# Shaping a nanobody against HxsD

The target is the His-Xaa-Ser system protein HxsD from Chryseobacterium.

Target sequence: MEVIDFESKSWFFLSNDKDYYIDVNCSFSFVGFNMLIQLNTSELNEYQNLGRDYLNSLVKNIQQYALSNYNDRNIKVDVERLANEAIIKFLEESYK

Starting nanobody, numbered sequentially along the chain: EVQLVESGGGLVQAGGSLRLSCVASGIIISTQLLAWYRQPPGNERDWVATIYGSSAAYADSVKGRFTVSRDNAKNTLYLQMNSLEPEDTATYYCWDWFDRIWGQGTLVTVSS

In silico complex, binder last:
């Protein structure tokens, strides 16, 4: 699991083999939380065509519709732990 | 207005323990990406520990002695410091990576 791109204060984009994930900083009624979403086939195709511009658009949708449209896609198991560890290592290496 | 306020610092003898607190206001700490840094006198800020979700990482110099944790109900980040050494003397700061906000710091002095 590796961080391959990021946007400060907004998201981390990660890969593990052929699987791609985005960790998004969300909020709802003054409650901050993060969502970890695996890109589906359609989303990955859009990323391959549009790059970071697509990721920024996807993130805005996740932030706006987190609890209504994306809550069931929020990963909360071993993949989440691997992603968090990768993010911490990435930040330690980038800002140390 | 967003603030992080550290407390719990003080004078302690080597081998002693302290627990630092960082209380957030203006934002709500949940699974945020949070860290502790420290600035020894006359030196730059050094990374101490990071917590994100259930994951934590520590600088080599503090591994096994320091533990980071949080209480989301109290909107508070903690740093438990055990087996303190004079080299741990510093002003300790909490940091929110997403908001890029520092607290004002709390001084820890470890005497030999």
């Amino acid at each position: 699991m590796e961080v391959i791109d990021f946007e400060s204060k907004s998201w981390f984009f990660l890969s593990n083999d052929k699987d791609y994930y985005i960790d998004v900083n969300c909020s709802f009624s003054f409650v901050g939380f993060n969502m970890l979403i695996q890109l589906n086939t359609s989303e990955l195709n859009e990323y391959q065509n549009l790059g970071r511009d697509y990721l920024n658009s996807l993130v805005k949708n996740i932030q706006q519709y987190a609890l209504s449209n994306y809550n069931d896609r929020n990963i909360k198991v071993d993949v989440e732990r691997l992603a968090n560890e990768a993010i911490i290592k990435f930040l330690e290496e980038s800002y140390k | 207005e967003v603030q992080l306020v550290e407390s719990g610092g003080g004078l302690v003898q080597a081998g002693g323990s302290l627990r630092l607190s960082c209380v957030a206001s203006g934002i709500i700490i949940s699974t945020q990406l949070l860290a502790w840094y420290r600035q020894p006198p006359g030196n730059e800020r050094d990374w101490v520990a990071t917590i994100y979700g259930s994951s934590a990482a520590y600088a080599d110099s503090v591994k096994g002695r320091f533990t980071v944790s949080r209480d989301n109900a109290k909107n508070t980040l903690y740093l438990q410091m055990n087996s303190l050494e004079p080299e741990d003397t510093a002003t300790y700061y909490c940091w929110d990576w997403f908001d890029r906000i520092w607290g004002q710091g709390t001084l820890v002095t470890v005497s030999s």

Every structure and every verdict on binding here comes from computation, not measurement.

## The three binding loops

Problem: Binder G53 and S55 graze the target helix around N84, while F98 rests on target F12, N25 and N34. What do G53L, S55T and F98W do together?

Solution: The variant ranks better and becomes the working design. L53 reaches target N34 and N84, T55 hydrogen-bonds to N84, and W98 covers target F6, S8, K9 and F12. The larger side chains probably bury more surface, though none can be credited alone.

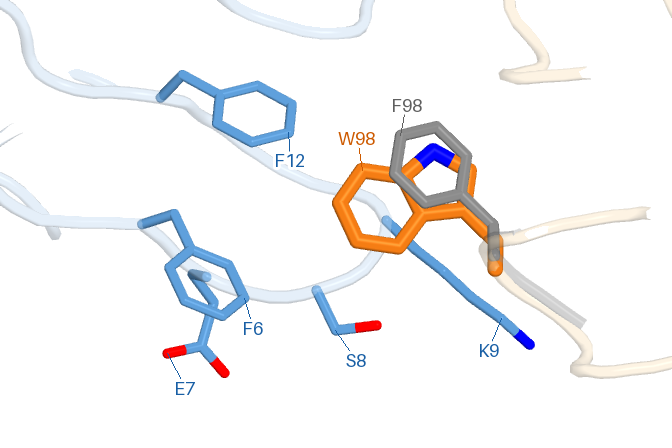
F98W beside target F6, S8, K9 and F12, with the old side chain overlaid in gray, the new one orange and the target blue. Here and below, any dashes link polar atoms that lie close in one sampled model; only those that persist from model to model count as bonds in the text.

Problem: Binder L33 in CDR1 sits against hydrophobic target F12, I87 and L91. Does moving its branch point with L33I matter?

Solution: The substitution is predicted to improve binding and is kept. I33 retains target F12 and L91 but leaves I87, so the contacts alone do not explain the gain.

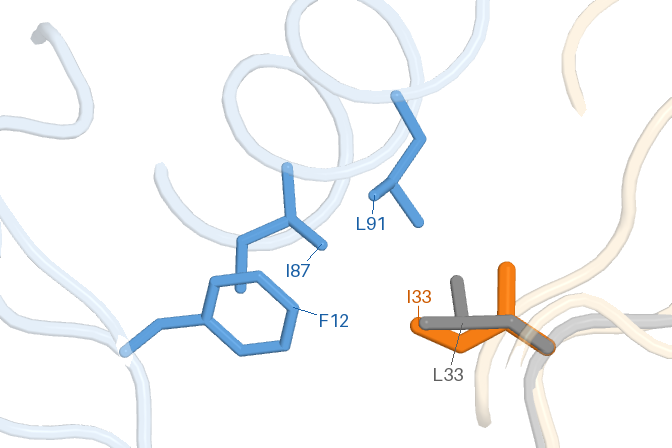
L33I among target F12, I87 and L91.

## CDR1 beside target G32

Problem: Binder I29 has no steady partner, S30 hydrogen-bonds to the backbone of target G32, and T55 contacts target N84 and E85. What follows from I29L, S30Y and T55S?

Solution: The ranking is about level, and the working design stands. L29 and Y30 only brush the target, while S55 still bonds to N84. A new hydrogen bond from binder T31 to target N25 may offset the one lost.

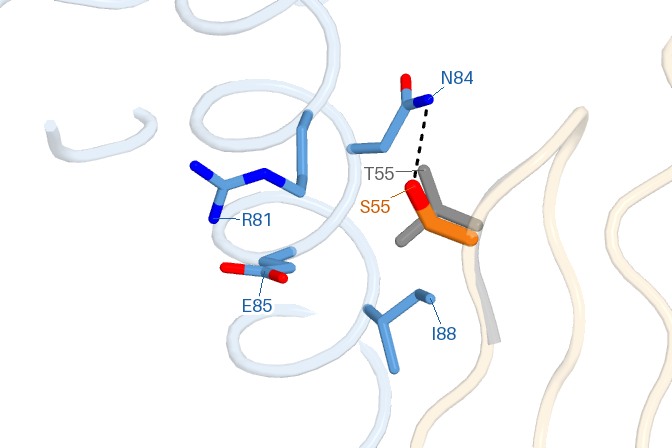
T55S near target N84, E85 and I88.

Problem: Binder I28 skims target F30, close to where S30 bonds to target G32. How does I28S fare alongside S30Y?

Solution: The variant comes out roughly even and is set aside. S28 has no lasting contact and Y30 grazes target G32, suggesting that neither old contact contributes much.

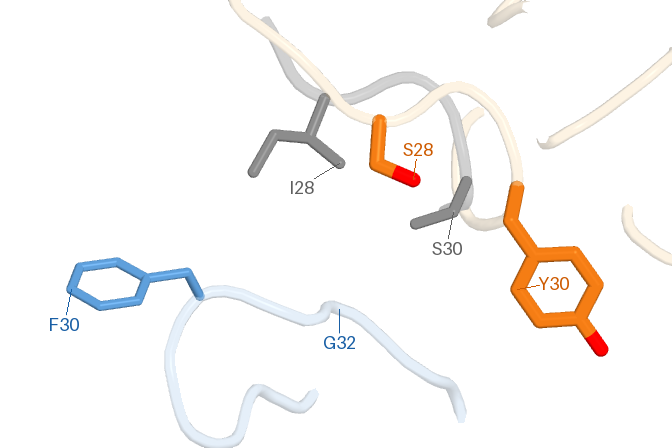
S30Y and I28S near target F30 and G32.

## CDR2 and its neighbours

Problem: Binder Y52 hydrogen-bonds to target D23 and N34 and lies against N84, I87 and I88 on the target helix. Binder D99 forms a salt bridge with target K9. What happens with Y52T and D99N?

Solution: The variant ranks far worse, with no reliable placement on the target. Threonine is probably too short to span strand and helix, and asparagine lacks the charge that pairs with lysine. Either loss could be responsible.

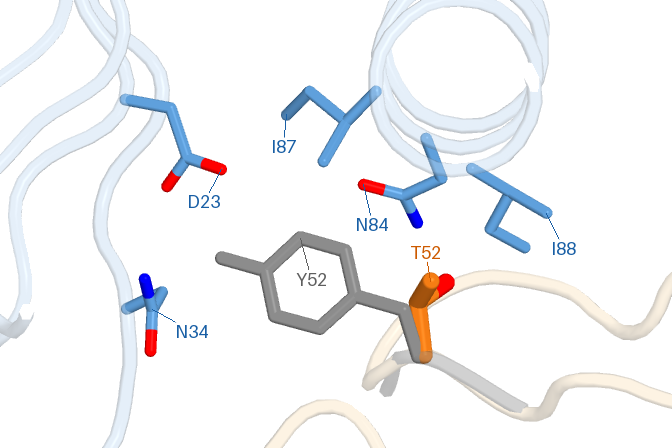
Y52T overlaid on the earlier pose, with target D23, N34, I87 and I88.

Problem: Binder L53 touches target N34, which Y52 also bonds to, while D99 pairs with target K9. What about Y52F, L53V and D99P?

Solution: This set falls far behind in the prediction, and its pose is uncertain. Phenylalanine keeps the ring without the hydroxyl, valine shortens the reach, and proline removes a charge while constraining the backbone. Their effects cannot be separated.

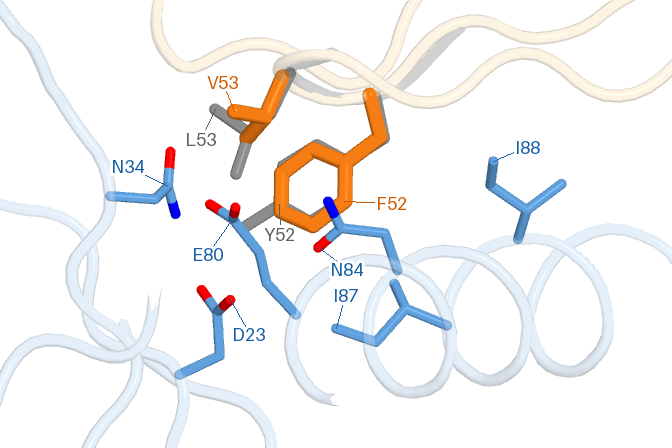
Y52F and L53V near target D23, N34, N84 and I88.

Problem: Binder T50 touches target I88 and bonds to E92, Y52 spans target D23 and the helix, and W98 covers target S8, K9 and F12. Where do T50W, Y52N and W98Y lead?

Solution: They are predicted to impair binding greatly, and no dependable complex emerges. Crowding at position 50 and lost aromatic surface at 52 and 98 are plausible causes.

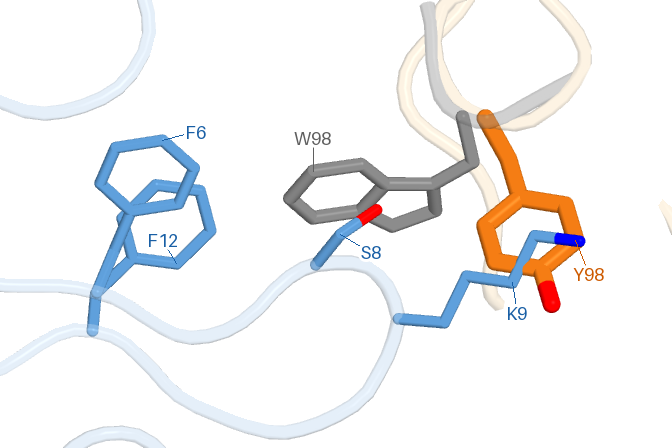
W98Y overlaid on the earlier pose, with target F6, S8, K9 and F12.

Problem: Binder S30 and T50 hydrogen-bond to target G32 and E92, respectively. What is the effect of S30D with T50G?

Solution: The prediction hardly moves, so the working design stays. D30 finds no steady partner, G50 barely reaches target I88, and binder W97 loses its bond to target E92. The T50 side chain seems dispensable here.

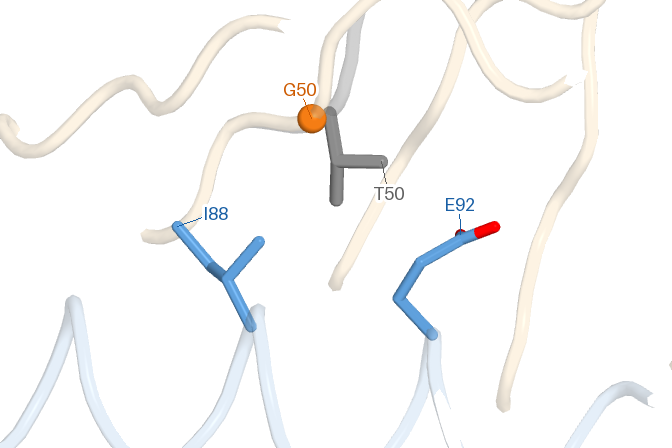
T50G beside target I88 and E92.

## The target strands and the helix around E92

Problem: Binder S30 bonds to target G32, and T31 lies against target G32 and F33. What if S30Y comes with T31V?

Solution: The pair comes out far ahead in the prediction and joins the working design. Y30 now rests on target K9. V31 contacts target F33 and N34 and makes a backbone hydrogen bond to N25, while binder I29 settles on target F30. Since earlier S30Y variants bring no gain, valine may seat the loop so that the tyrosine can reach the lysine.

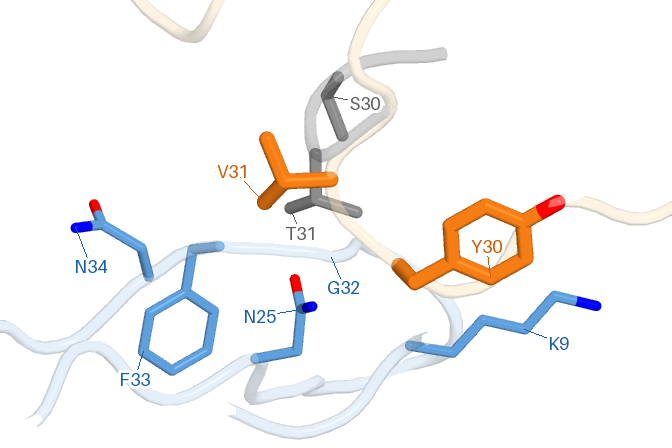
T31V and S30Y with target K9, N25, F33 and N34.

Problem: Binder I28 grazes target F30, and T50 meets target I88 and E92. How do I28V and T50I compare?

Solution: The variant ranks worse. V28 remains peripheral and I50 adds contact with target L91, but binder positions 37, 47, 50 and 97 all lose hydrogen bonds to target E92. Glycine is tolerated at 50, so nonpolar bulk beside that carboxylate is a likelier cause than the missing hydroxyl alone.

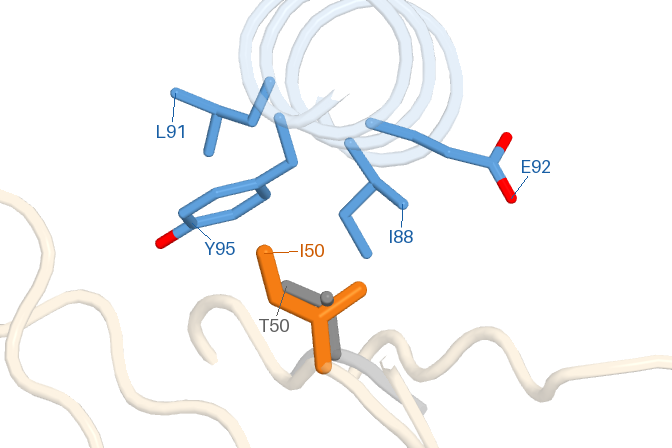
T50I near target I88, L91, E92 and Y95.

Problem: Binder I29 touches target F30, I33 touches target F12 and L91, and T50 bonds to target E92. What comes of I29R, I33V and T50N?

Solution: Predicted binding drops sharply. R29 still meets target F30, but V33 loses F12, and binder N50, W47 and W97 make no hydrogen bond to target E92. Looser packing and a disturbed polar network may both contribute.

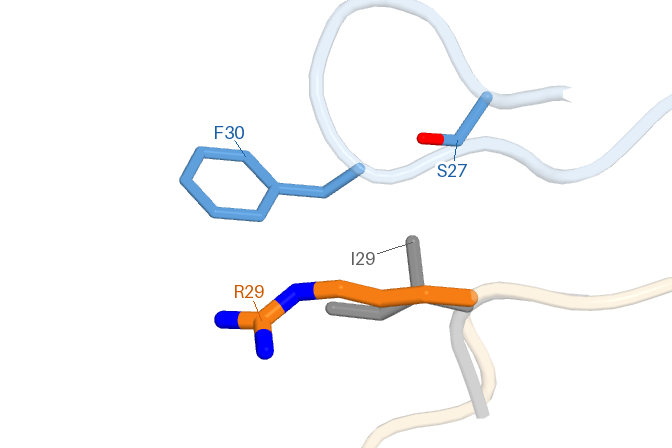
I29R beside target S27 and F30.

Problem: Binder Y30 rests on target K9, V31 engages target N25, F33 and N34, and L53 also touches N34. What do Y30D, V31Y and L53I bring?

Solution: The variant ranks far worse. I53 keeps target N34, but D30 has no steady contact, and Y31 lies on target G32 and F33 without the N25 bond. This points to disrupted CDR1 seating as the likely cause.

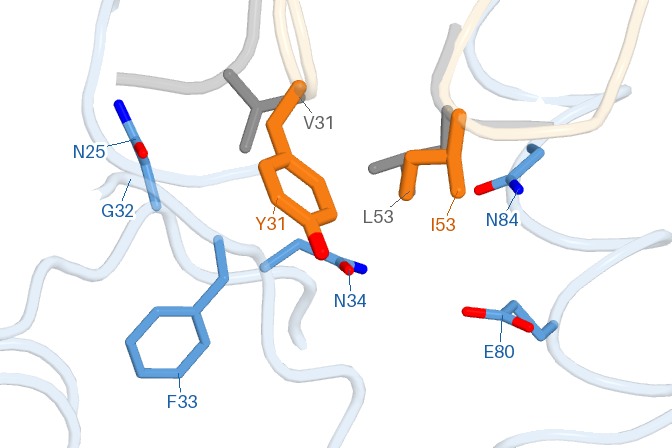
V31Y and L53I with target N25, G32, F33 and N34.

## Aromatic side chains across the interface

Problem: Binder Y52 bonds to target D23, and W98 covers target F6, S8, K9 and F12. How does the design respond to Y52F and W98Q?

Solution: It lands far behind in the prediction, without a trustworthy pose. The missing hydroxyl, the missing indole or both could account for this.

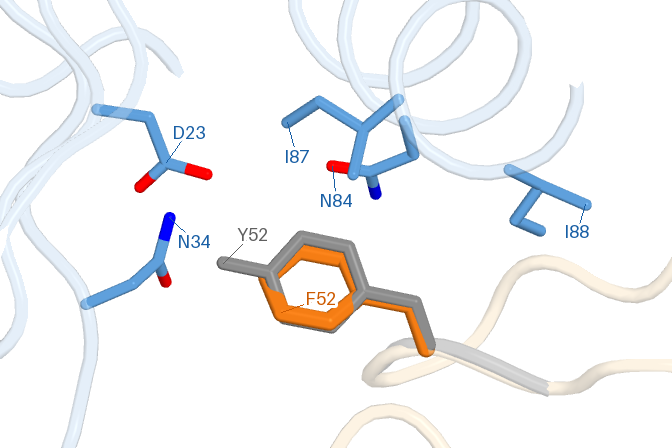
Y52F overlaid on the earlier pose, with target D23, N84, I87 and I88.

Problem: Binder Y52 and T55 both touch target N84 and I88, while W97 lies along target L91, E92 and Y95. What results from Y52N, T55Y and W97K?

Solution: The variant ranks far worse and docks differently. N52 loses steady contact, Y55 moves to target K76 and E80, and K97 forms salt bridges with target D23 and E80. These new pairings apparently cannot replace the aromatic packing.

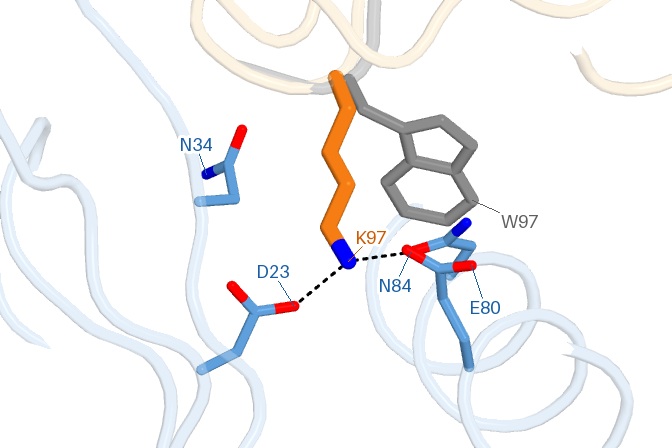
W97K with target D23, N34, E80 and N84, the old binder overlaid on the new pose.

Problem: Binder T55 hydrogen-bonds to target N84, and W97 to target E92. With Y52 left in place, what do T55Q and W97K do?

Solution: They are predicted to impair binding severely, leaving the placement unresolved. Lysine probably substitutes poorly for a broad ring against the helix, although Q55 may share the blame.

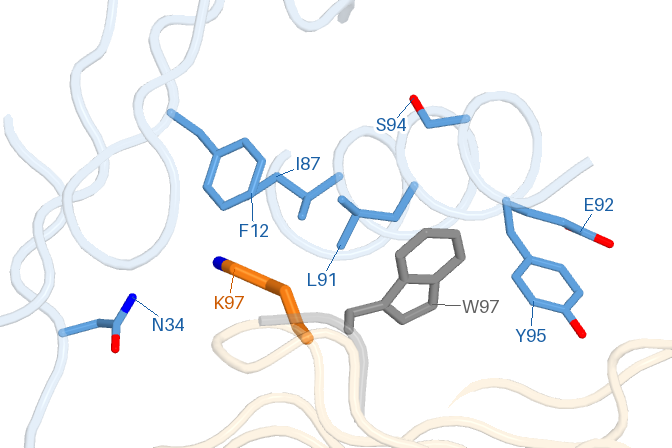
W97K near target L91, E92 and Y95.

Problem: Binder T50 bonds to target E92, Y52 bonds to target D23, and W98 covers the target's F12 patch. What about T50K, Y52T and W98Q?

Solution: The prediction puts this variant far behind and gives no convincing pose. Lysine could in principle pair with target E92, but losing two aromatic side chains probably outweighs any such benefit.

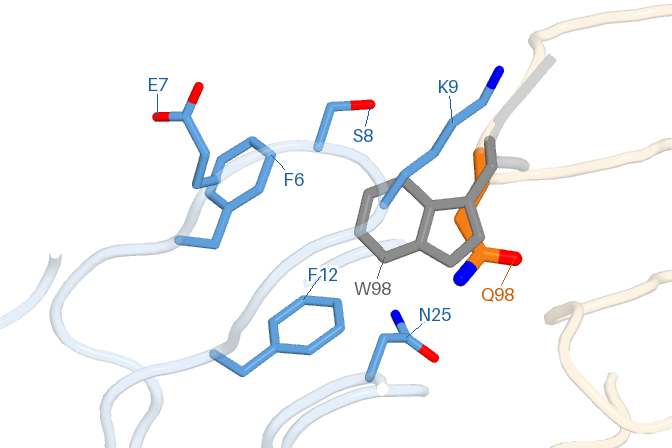
W98Q overlaid on the earlier pose, with target F6, S8, K9 and F12.

Problem: Binder Y30 leans on target K9. What happens when Y30S restores the starting serine while V31 stays?

Solution: This single substitution ranks far worse. S30 only brushes target G32, binder V31 loses its bond to target N25, and binder I29 leaves target F30. With valine next door, the tyrosine appears to hold the surrounding loop in place.

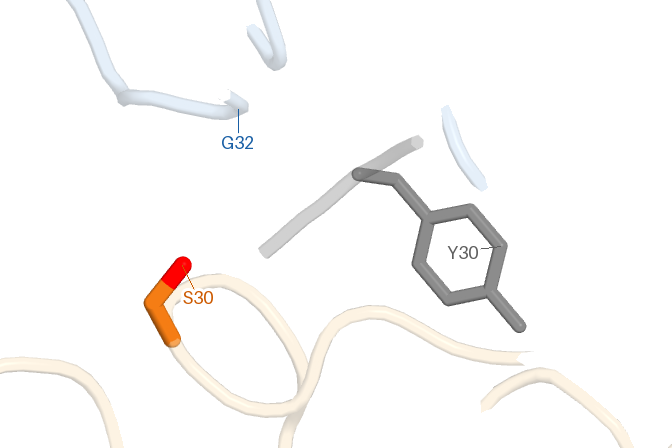
Y30S near target G32, the old binder overlaid on the new pose.

## The whole interface

The best design carries S30Y, T31V, L33I, G53L, S55T and F98W. It ranks far better than the start, and its interface is predicted with confidence.

Final sequence: EVQLVESGGGLVQAGGSLRLSCVASGIIIYVQILAWYRQPPGNERDWVATIYLSTAAYADSVKGRFTVSRDNAKNTLYLQMNSLEPEDTATYYCWDWWDRIWGQGTLVTVSS

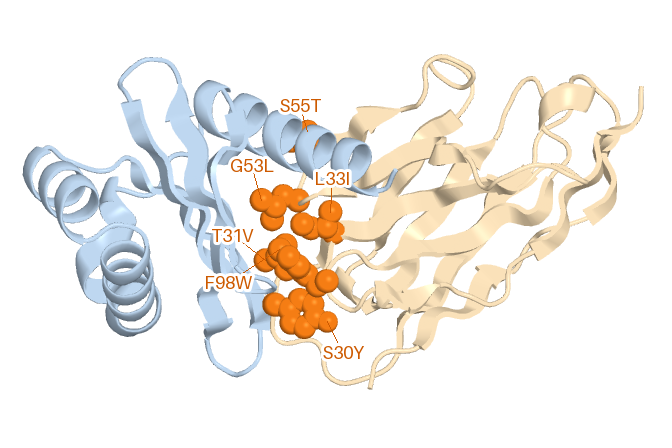
The final complex, with the target pale blue, the binder pale orange and the substituted side chains as orange spheres.

The predictions favor aromatic binder residues at four sites: Y30 on target K9, Y52 between target D23 and the helix, W97 along target L91 to Y95, and W98 over target F6 and F12. Only Y30 is tested alone, so the other three are inferred from combined substitutions.

They also favor compact, branched V31 and I33 in CDR1, with binder L53 against target N34 and T55 bonding to target N84. In the best model, binder Y37, W47, T50 and W97 supply hydrogen bonds to target E92, and binder D99 supplies a negative charge for target K9. The predictions argue against combinations that replace the four aromatics, put a bulky ring at binder position 31, or place anything larger than threonine at binder position 50.